The target is an SseB protein N-terminal domain-containing protein from unclassified Nocardioides.

Target sequence: MNDQQSTRQSPAPPVVYLPVQTDADGQVTDVKMLKLGDGRVALLAYTALDRLIDAWGDHQSWLLFETRKVDDIRQVKHFDVKLLDVDVPAELRPGPPQDVKA

Starting binder sequence: SEIEVGGKKYVVFPLPHGGTLNILIFDKETKKWLYLKISGKPKYVKKSGASLSAEDLKELIKRALEEENINLSVEVDKEGEYLKIVFFRR

Predicted starting complex, target first:
């Protein structure tokens, strides 16, 4: 019986995709984080673009960060944990632009 | 990469990616972001409540370019409520 159990432990790549908030002009206004059910704040990072799209949909803006610079984001915004390649609740995912109501 | 310019502190993230450079600047006093993408077109940035002068912004950008060893010049001029940013190759 083959019973080798592996945990999903890969070295972080040298760059990661971070979801960001942008305005209508494409200006970055925030780095997105997730407040967890226990009150902790998580910074969400992705090892590949298709993983970010799977989690957030294809309307989510992003920037590449060197992995070594991600912890420096604490100088800007507090976060308690870094989470890699995780899904987000569907209500947080940006949808297509809609201009029916001002 | 905290930088002090004009007596004020900023956090600057120079983010090179494939021959483009994005620069994120966070103003620690106003808690506002400034995002610059290097392009051939002038960039206009509306002055927010913080008194970021053209000279101070030029210094922040210059230090980001130097940190990444990018041979690119920058000029910043005040135009009304905006700062006009132009990048040049030398």
């Amino acid at each position: 019986m083959n019973d080798q159990q592996s945990t999903r432990q890969s070295p972080a790549p040298p760059v990661v995709y971070l979801p960001v908030q942008t305005d209508a002009d494409g200006q970055v206004t925030d780095v997105k984080m997730l407040k967890l059910g226990d009150g902790r704040v998580a910074l969400l990072a992705y090892t590949a673009l298709d993983r970010l799209i799977d989690a957030w949909g294809d309307h989510q803006s992003w920037l590449l960060f060197e992995t070594r610079k991600v912890d420096d984001i604490r100088q800007v915004k507090h976060f308690d944990v870094k989470l890699l390649d995780v899904d987000v609740p569907a209500e947080l995912r940006p949808g297509p632009p809609q201009d029916v109501k001002a | 990469s905290e930088i002090e310019v004009g007596g004020k502190k900023y956090v600057v993230f120079p983010l090179p990616h494939g021959g483009t450079l994005n620069i994120l600047i966070f103003d620690k006093e106003t808690k506002k972001w400034l995002y610059l993408k290097i392009s051939g077109k002038p960039k206009y940035v509306k002055k927010s409540g913080a008194s970021l002068s053209a000279e101070d912004l030029k210094e922040l950008i210059k230090r980001a370019l130097e940190e990444e060893n990018i041979n690119l010049s920058v000029e910043v001029d005040k135009e009304g409520e905006y700062l006009k940013i132009v990048f040049f190759r030398r």

All structures and binding outcomes described here come from computation, not from experiment.

The first variant, F13M+L34H, had far weaker predicted binding than the starting design. The binder's F13, on its second strand, had rested against the target's F65 and the helix residues D72, I73 and V76, while L34 only grazed the target's Q27. The variant could not be placed reliably on the target. Losing the aromatic ring is the likelier cause, although the edits were not separated.

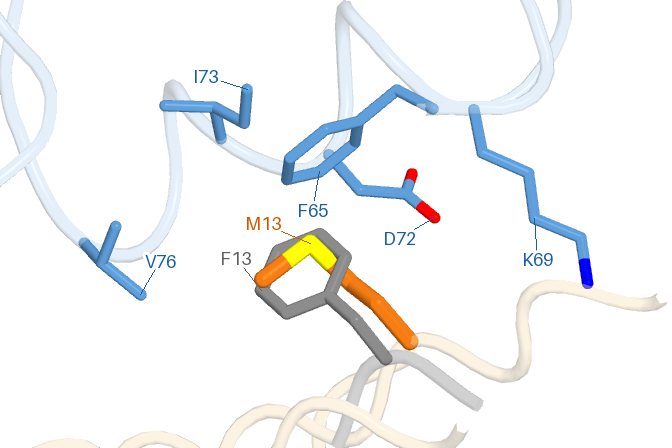
F13M beside the target's F65, K69, D72, I73 and V76, with the old side chain in gray, the new one in orange and target residues in blue. Only one of the repeated predictions is pictured each time, with dashes for its possible hydrogen bonds; the discussion ignores those that don't recur across predictions.

With F26L alone, computed binding went down sharply. The phenylalanine, on the binder's third strand, had covered the target's V76, and with leucine there was no dependable model of the complex. Leucine is also nonpolar, so hydrophobicity alone appeared insufficient at this position.

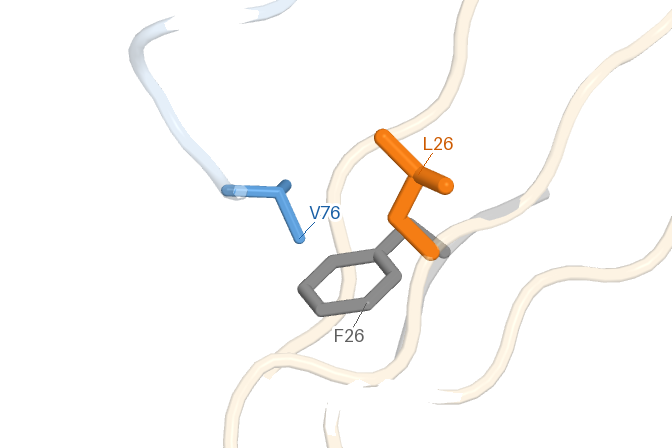
F26L next to the target's V76.

N22T ranked level with the starting design. Neither asparagine nor threonine at this third-strand position kept a lasting contact with the target. Elsewhere, the binder's E68 came near the like-charged E66 of the target, with no evident net cost.

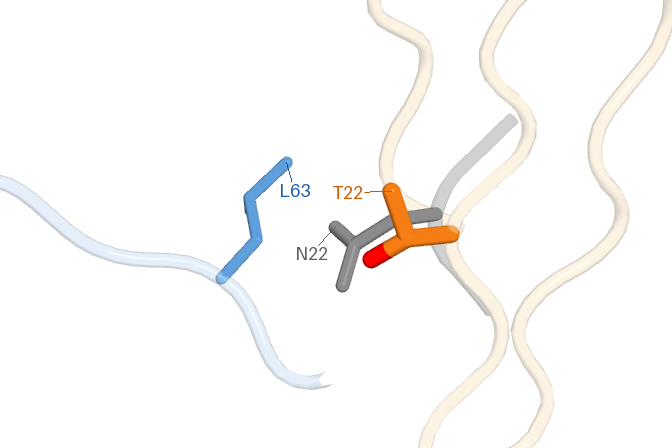
N22T with the target's L63.

W33F was predicted to strengthen binding and became the best design so far. On the binder's fourth strand, tryptophan had lain against the target's T29, D30, V31 and V76. Phenylalanine kept these partners and added V28, suggesting that the smaller ring fitted more comfortably between the target's strand and helix. The gain came despite lost contacts between the binder's P14, H17 and L24 and the target's K69, L64 and L63, respectively.

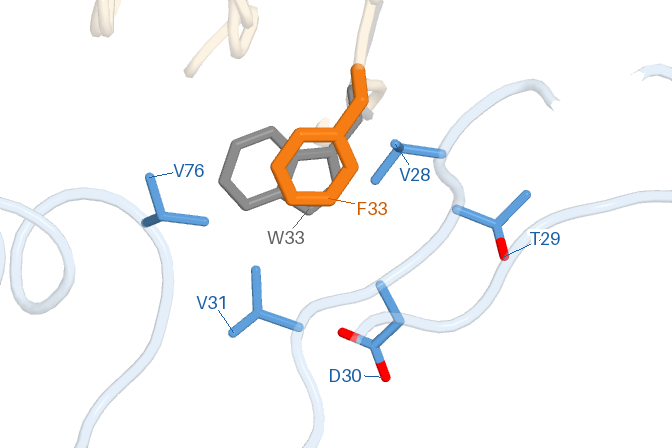
W33F among the target's V28, T29, D30, V31 and V76.

L15H+F26D, made on the W33F design, ranked far lower. The binder's L15, on the second strand, had touched the target's L63 and F65, and F26 had met V76. No trustworthy bound arrangement emerged. Both edits put polar groups against nonpolar surface, which is especially costly for a charged aspartate, but their shares of the loss are unknown.

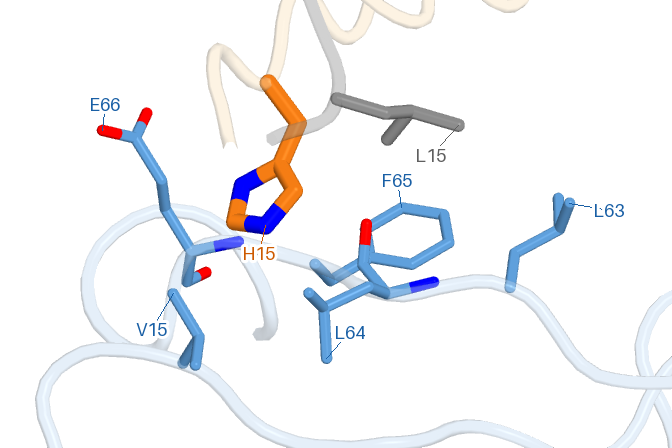
L15H near the target's V15, L63, L64, F65 and E66, with the variant overlaid on the earlier design's pose.

The predicted effect of E29S+S48K was neutral. Both positions lie in binder loops, and neither engaged the target consistently before or after. Removing a negative charge and adding a positive one apparently mattered little at these sites.

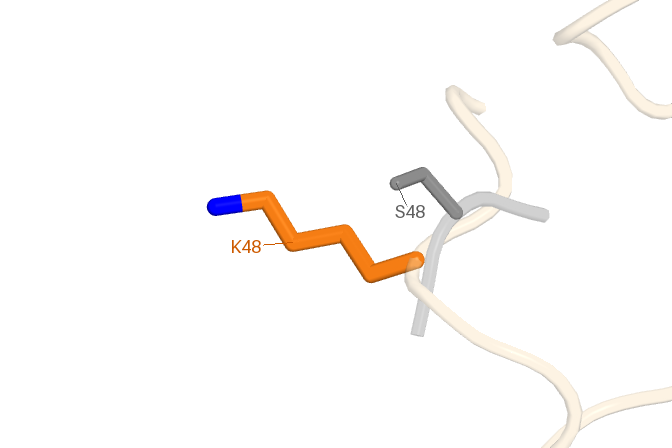
S48K, with no target residue close enough to be drawn.

For E2D+F26Q, predicted binding was much weaker. The binder's E2, on the first strand, had only brushed the target's Q75, whereas F26 had been seated on V76. The variant's position on the target was uncertain. Exchanging the ring for a polar amide probably mattered more than shortening a peripheral acid, though neither edit was tested alone.

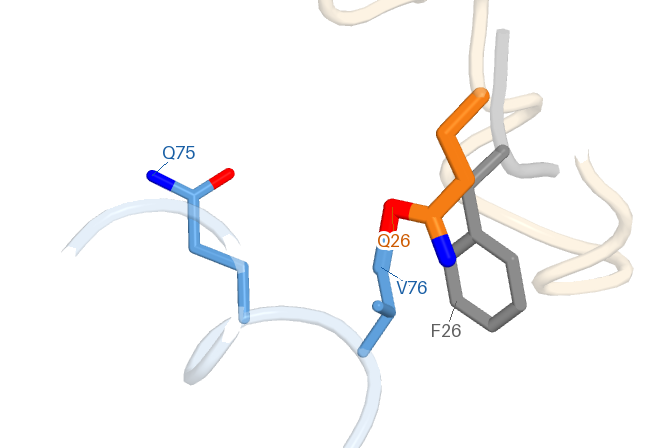
F26Q beside the target's Q75 and V76.

L15M+K28R ranked lower than the best design so far. At binder position 15, methionine kept leucine's contact with the target's F65 but lost L63. In a binder loop, R28 formed a hydrogen bond to the backbone of the target's Q75, which lysine had scarcely reached. The binder's L24 shifted from the target's V28 to L63, its H17 reached the target's V15, and its P14 regained a backbone hydrogen bond to K69. The added hydrogen bonds may not have repaid poorer nonpolar packing, but the contacts do not single out either edit.

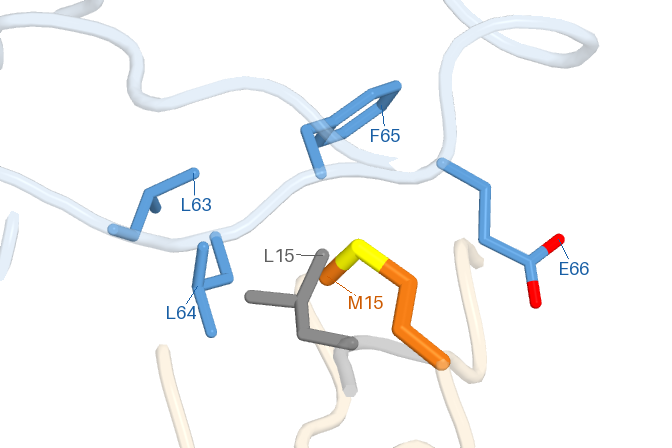
L15M with the target's L63, L64, F65 and E66.

F26R was predicted to weaken binding greatly. The binder's ring against the target's V76 gave way to a long, charged side chain, and no credible complex was obtained. A valine offers nothing to compensate a guanidinium group for the water it would have to shed.

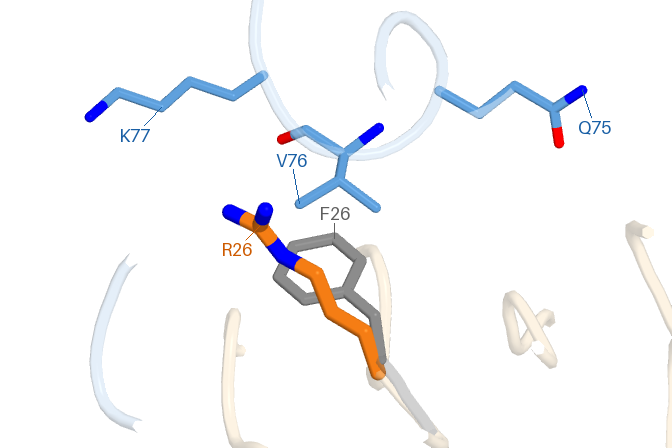
F26R near the target's Q75, V76 and K77, with the variant overlaid on the earlier design's pose.

Computed binding also went down steeply with L24F+F26Y. These neighbours on the binder's third strand had contacted the target's V28 and V76, respectively, and the variant found no well-defined placement. The extra bulk at 24 or the hydroxyl at 26 could have crowded the interface, so this pair did not establish whether tyrosine alone would be tolerated.

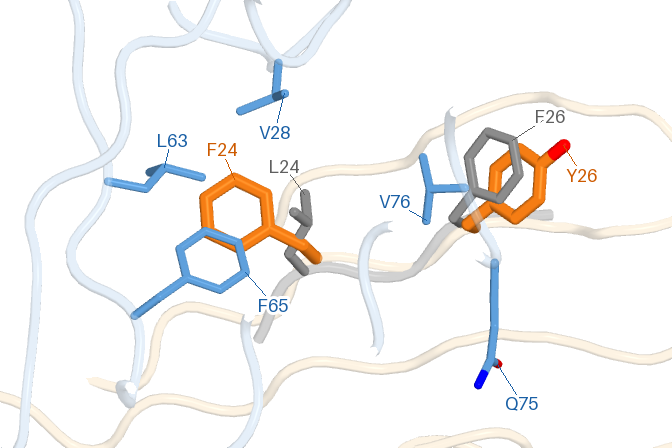
L24F+F26Y near the target's V28, L63, F65, Q75 and V76, with the variant overlaid on the earlier design's pose.

E68Y left predicted binding about the same. Glutamate, on the binder's first helix, had formed a salt bridge with the target's K69. Tyrosine instead hydrogen-bonded to that lysine and lay against it. One kind of interaction seemed to substitute for the other, and the edit was not kept.

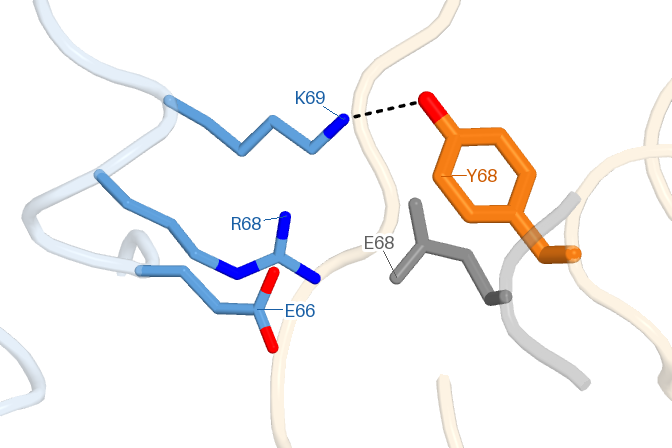
E68Y beside the target's E66, R68 and K69.

The predicted effect of F26M was negative. Methionine retained the contact with the target's V76 and reached I73 as well, but the binder's F13 and F33 both lost V76. New contacts from the binder's F13 to the target's K69, and from its H17 to W62 and the L64 backbone, did not make up the difference. This suggested that F26 also helped hold the neighbouring rings around the valine.

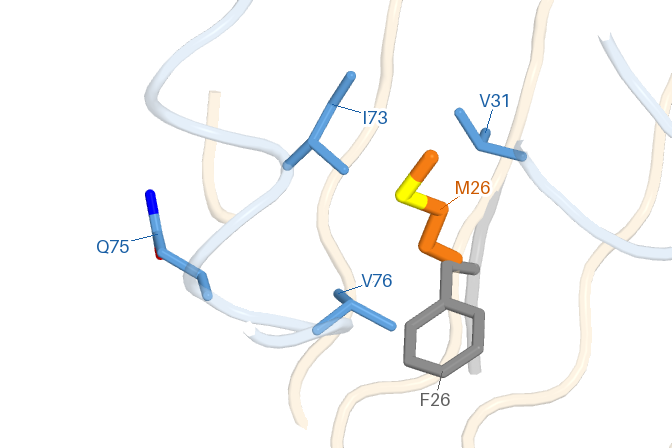
F26M with the target's V31, I73, Q75 and V76.

F26V likewise ranked lower. The short, branched side chain still touched the target's V76, as did the binder's K31, but F13 and F33 again let go of it, and the binder's L24 lost the target's V28. Phenylalanine's broad, flat ring thus seemed to support the interface in a way that the aliphatic side chains could not. The contacts do not explain why valine and methionine were less damaging than leucine, which was tried before W33F.

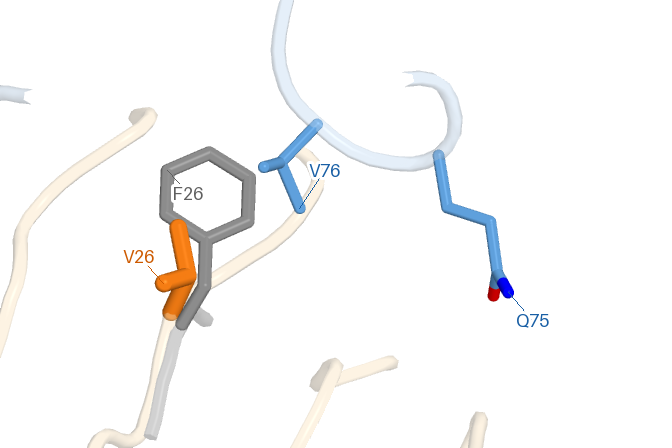
F26V next to the target's Q75 and V76.

Y35M made no appreciable difference to computed binding. Tyrosine, on the binder's fourth strand, had made a backbone hydrogen bond to the target's Q27 and leaned on V28 and L63. Methionine preserved only the L63 contact, hinting that nonpolar reach to this leucine was the more valuable part. Tyrosine was retained.

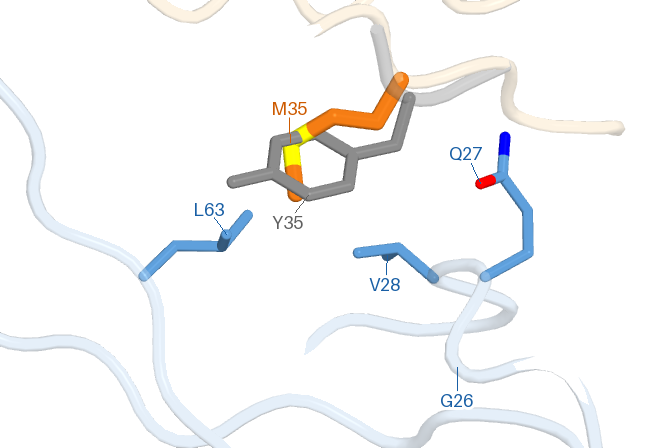
Y35M with the target's G26, Q27, V28 and L63.

With V11I+N22H, predicted binding was far stronger, and both edits joined W33F in the best design so far. On the binder's second strand, isoleucine met the same target residues as valine, Q75 and V76, with slightly more nonpolar bulk. H22 reached the target's L64, where neither asparagine nor threonine had held a contact. The binder's L15 gained the target's V15 and L64 while giving up L63, and H17 also gained V15. Meanwhile the binder's F13 lost the target's I73, and L24 lost V28. Fuller coverage around the target's V15 and L64 is a plausible explanation, but neither edit can be credited alone.

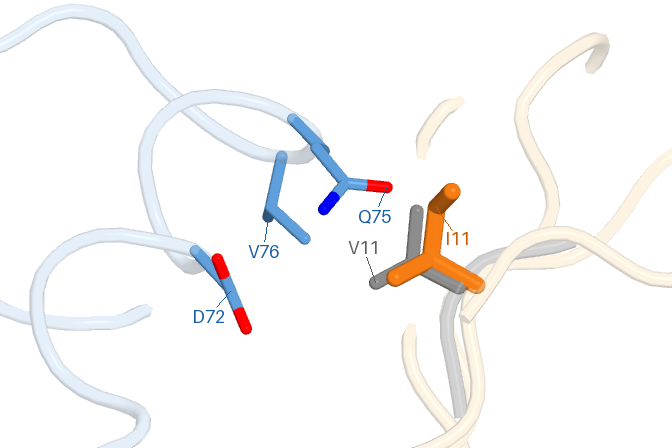
V11I beside the target's D72, Q75 and V76.

Y35N+E68D was predicted to weaken binding relative to that design. The binder's D68 preserved the salt bridge to the target's K69. N35 touched the target's Q27 and V28 and hydrogen-bonded to the V28 backbone, but no longer reached L63. The binder's L15 slipped from the target's V15 and L64 back to L63, and H22 lost L64. Restored contacts with the target's I73 and V28 evidently did not compensate.

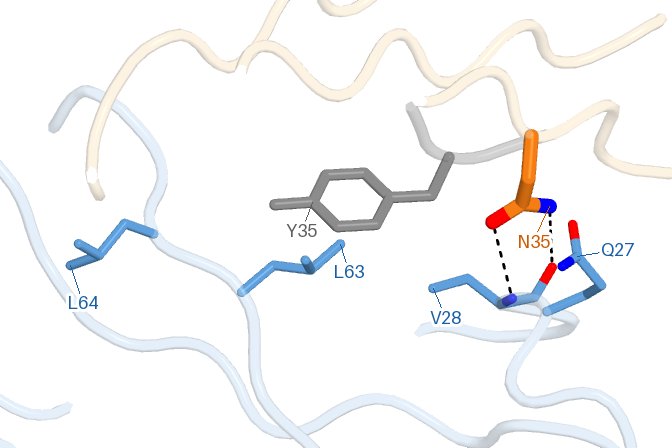
Y35N, from Y35N+E68D, with the target's Q27, V28, L63 and L64.

E2R+Y35N ranked far below the best design so far. The binder's E2 had no stable partner, whereas R2 lay against the target's Q75 and hydrogen-bonded to it. N35 kept tyrosine's backbone hydrogen bond to the target's Q27 and its contact with V28, yet lost L63. The binder's L15 and H22 again withdrew from the target's L64, and L15 from V15. Hydrogen bonds at the margins seemed a poor exchange for this packing.

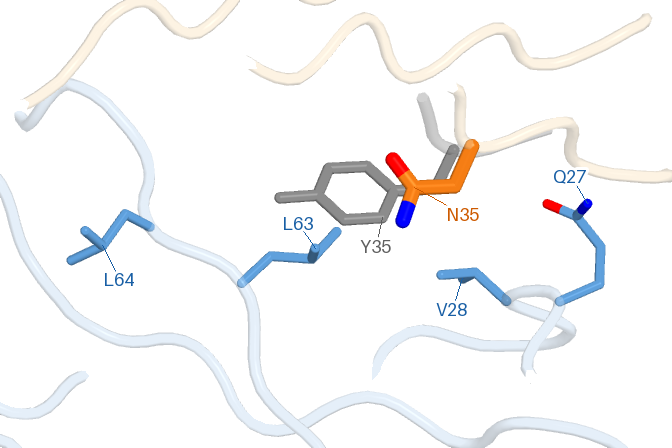
Y35N, from E2R+Y35N, with the target's Q27, V28, L63 and L64.

For Y35N+S51D, the predicted effect was strongly negative. Binder loop position 51 had no persistent target contact as serine or aspartate. N35 hydrogen-bonded to the target's Q27 and V28 backbone but again fell short of L63. The binder's L15 lost the target's V15, H22 lost L64, and K46 lost a salt bridge to D25. Y35N was never tested alone, but the recurring pattern implicated this short, polar side chain, particularly since methionine had kept L63 and been tolerated.

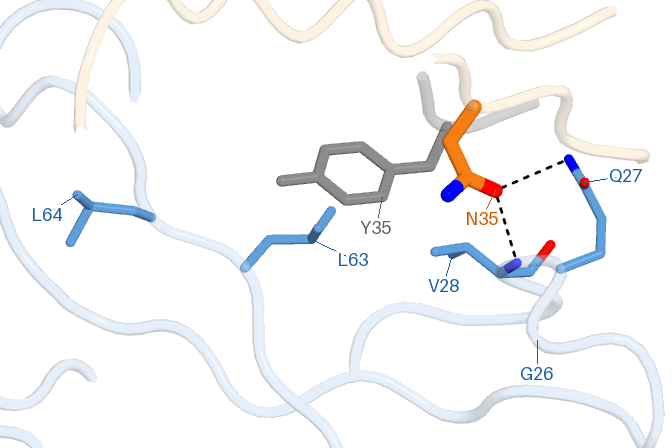
Y35N, from Y35N+S51D, with the target's G26, Q27, V28, L63 and L64.

The best design overall carried V11I+N22H+W33F. Its predicted binding was far stronger than that of the starting design, and its interface was modelled with confidence.

Final binder sequence: SEIEVGGKKYIVFPLPHGGTLHILIFDKETKKFLYLKISGKPKYVKKSGASLSAEDLKELIKRALEEENINLSVEVDKEGEYLKIVFFRR

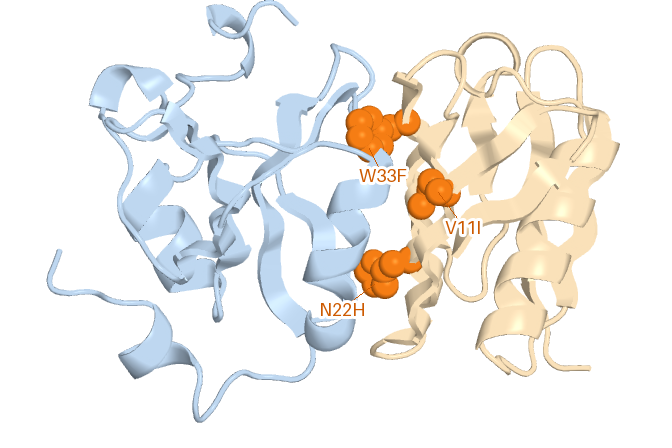
The whole final complex, with the target in pale blue, the binder in pale orange and the side chains that differ from the start as orange spheres.

The predictions favored a binder that presented a largely nonpolar sheet to this target. Around the target's V76, they favored isoleucine at binder position 11 and phenylalanines at 13, 26 and 33, with F13 extending to the target's F65 and D72, and F33 to V28 through V31. Every variant that replaced F26 ranked lower, and phenylalanine outranked tryptophan at 33.

Along the target's V15 and L63 through F65, the favored binder residues were leucines at 15 and 24, histidines at 17 and 22, and a side chain at 35 long and nonpolar enough to reach L63, such as tyrosine or methionine. The support for I11 and H22 applied to them as a pair. At the edges, the binder's K46 and E68 paired with the target's D25 and K69, although tyrosine served about equally at 68.

The predictions argued against aliphatic or charged side chains at binder position 26, probably against asparagine at 35, and in general against trading nonpolar packing for peripheral hydrogen bonds.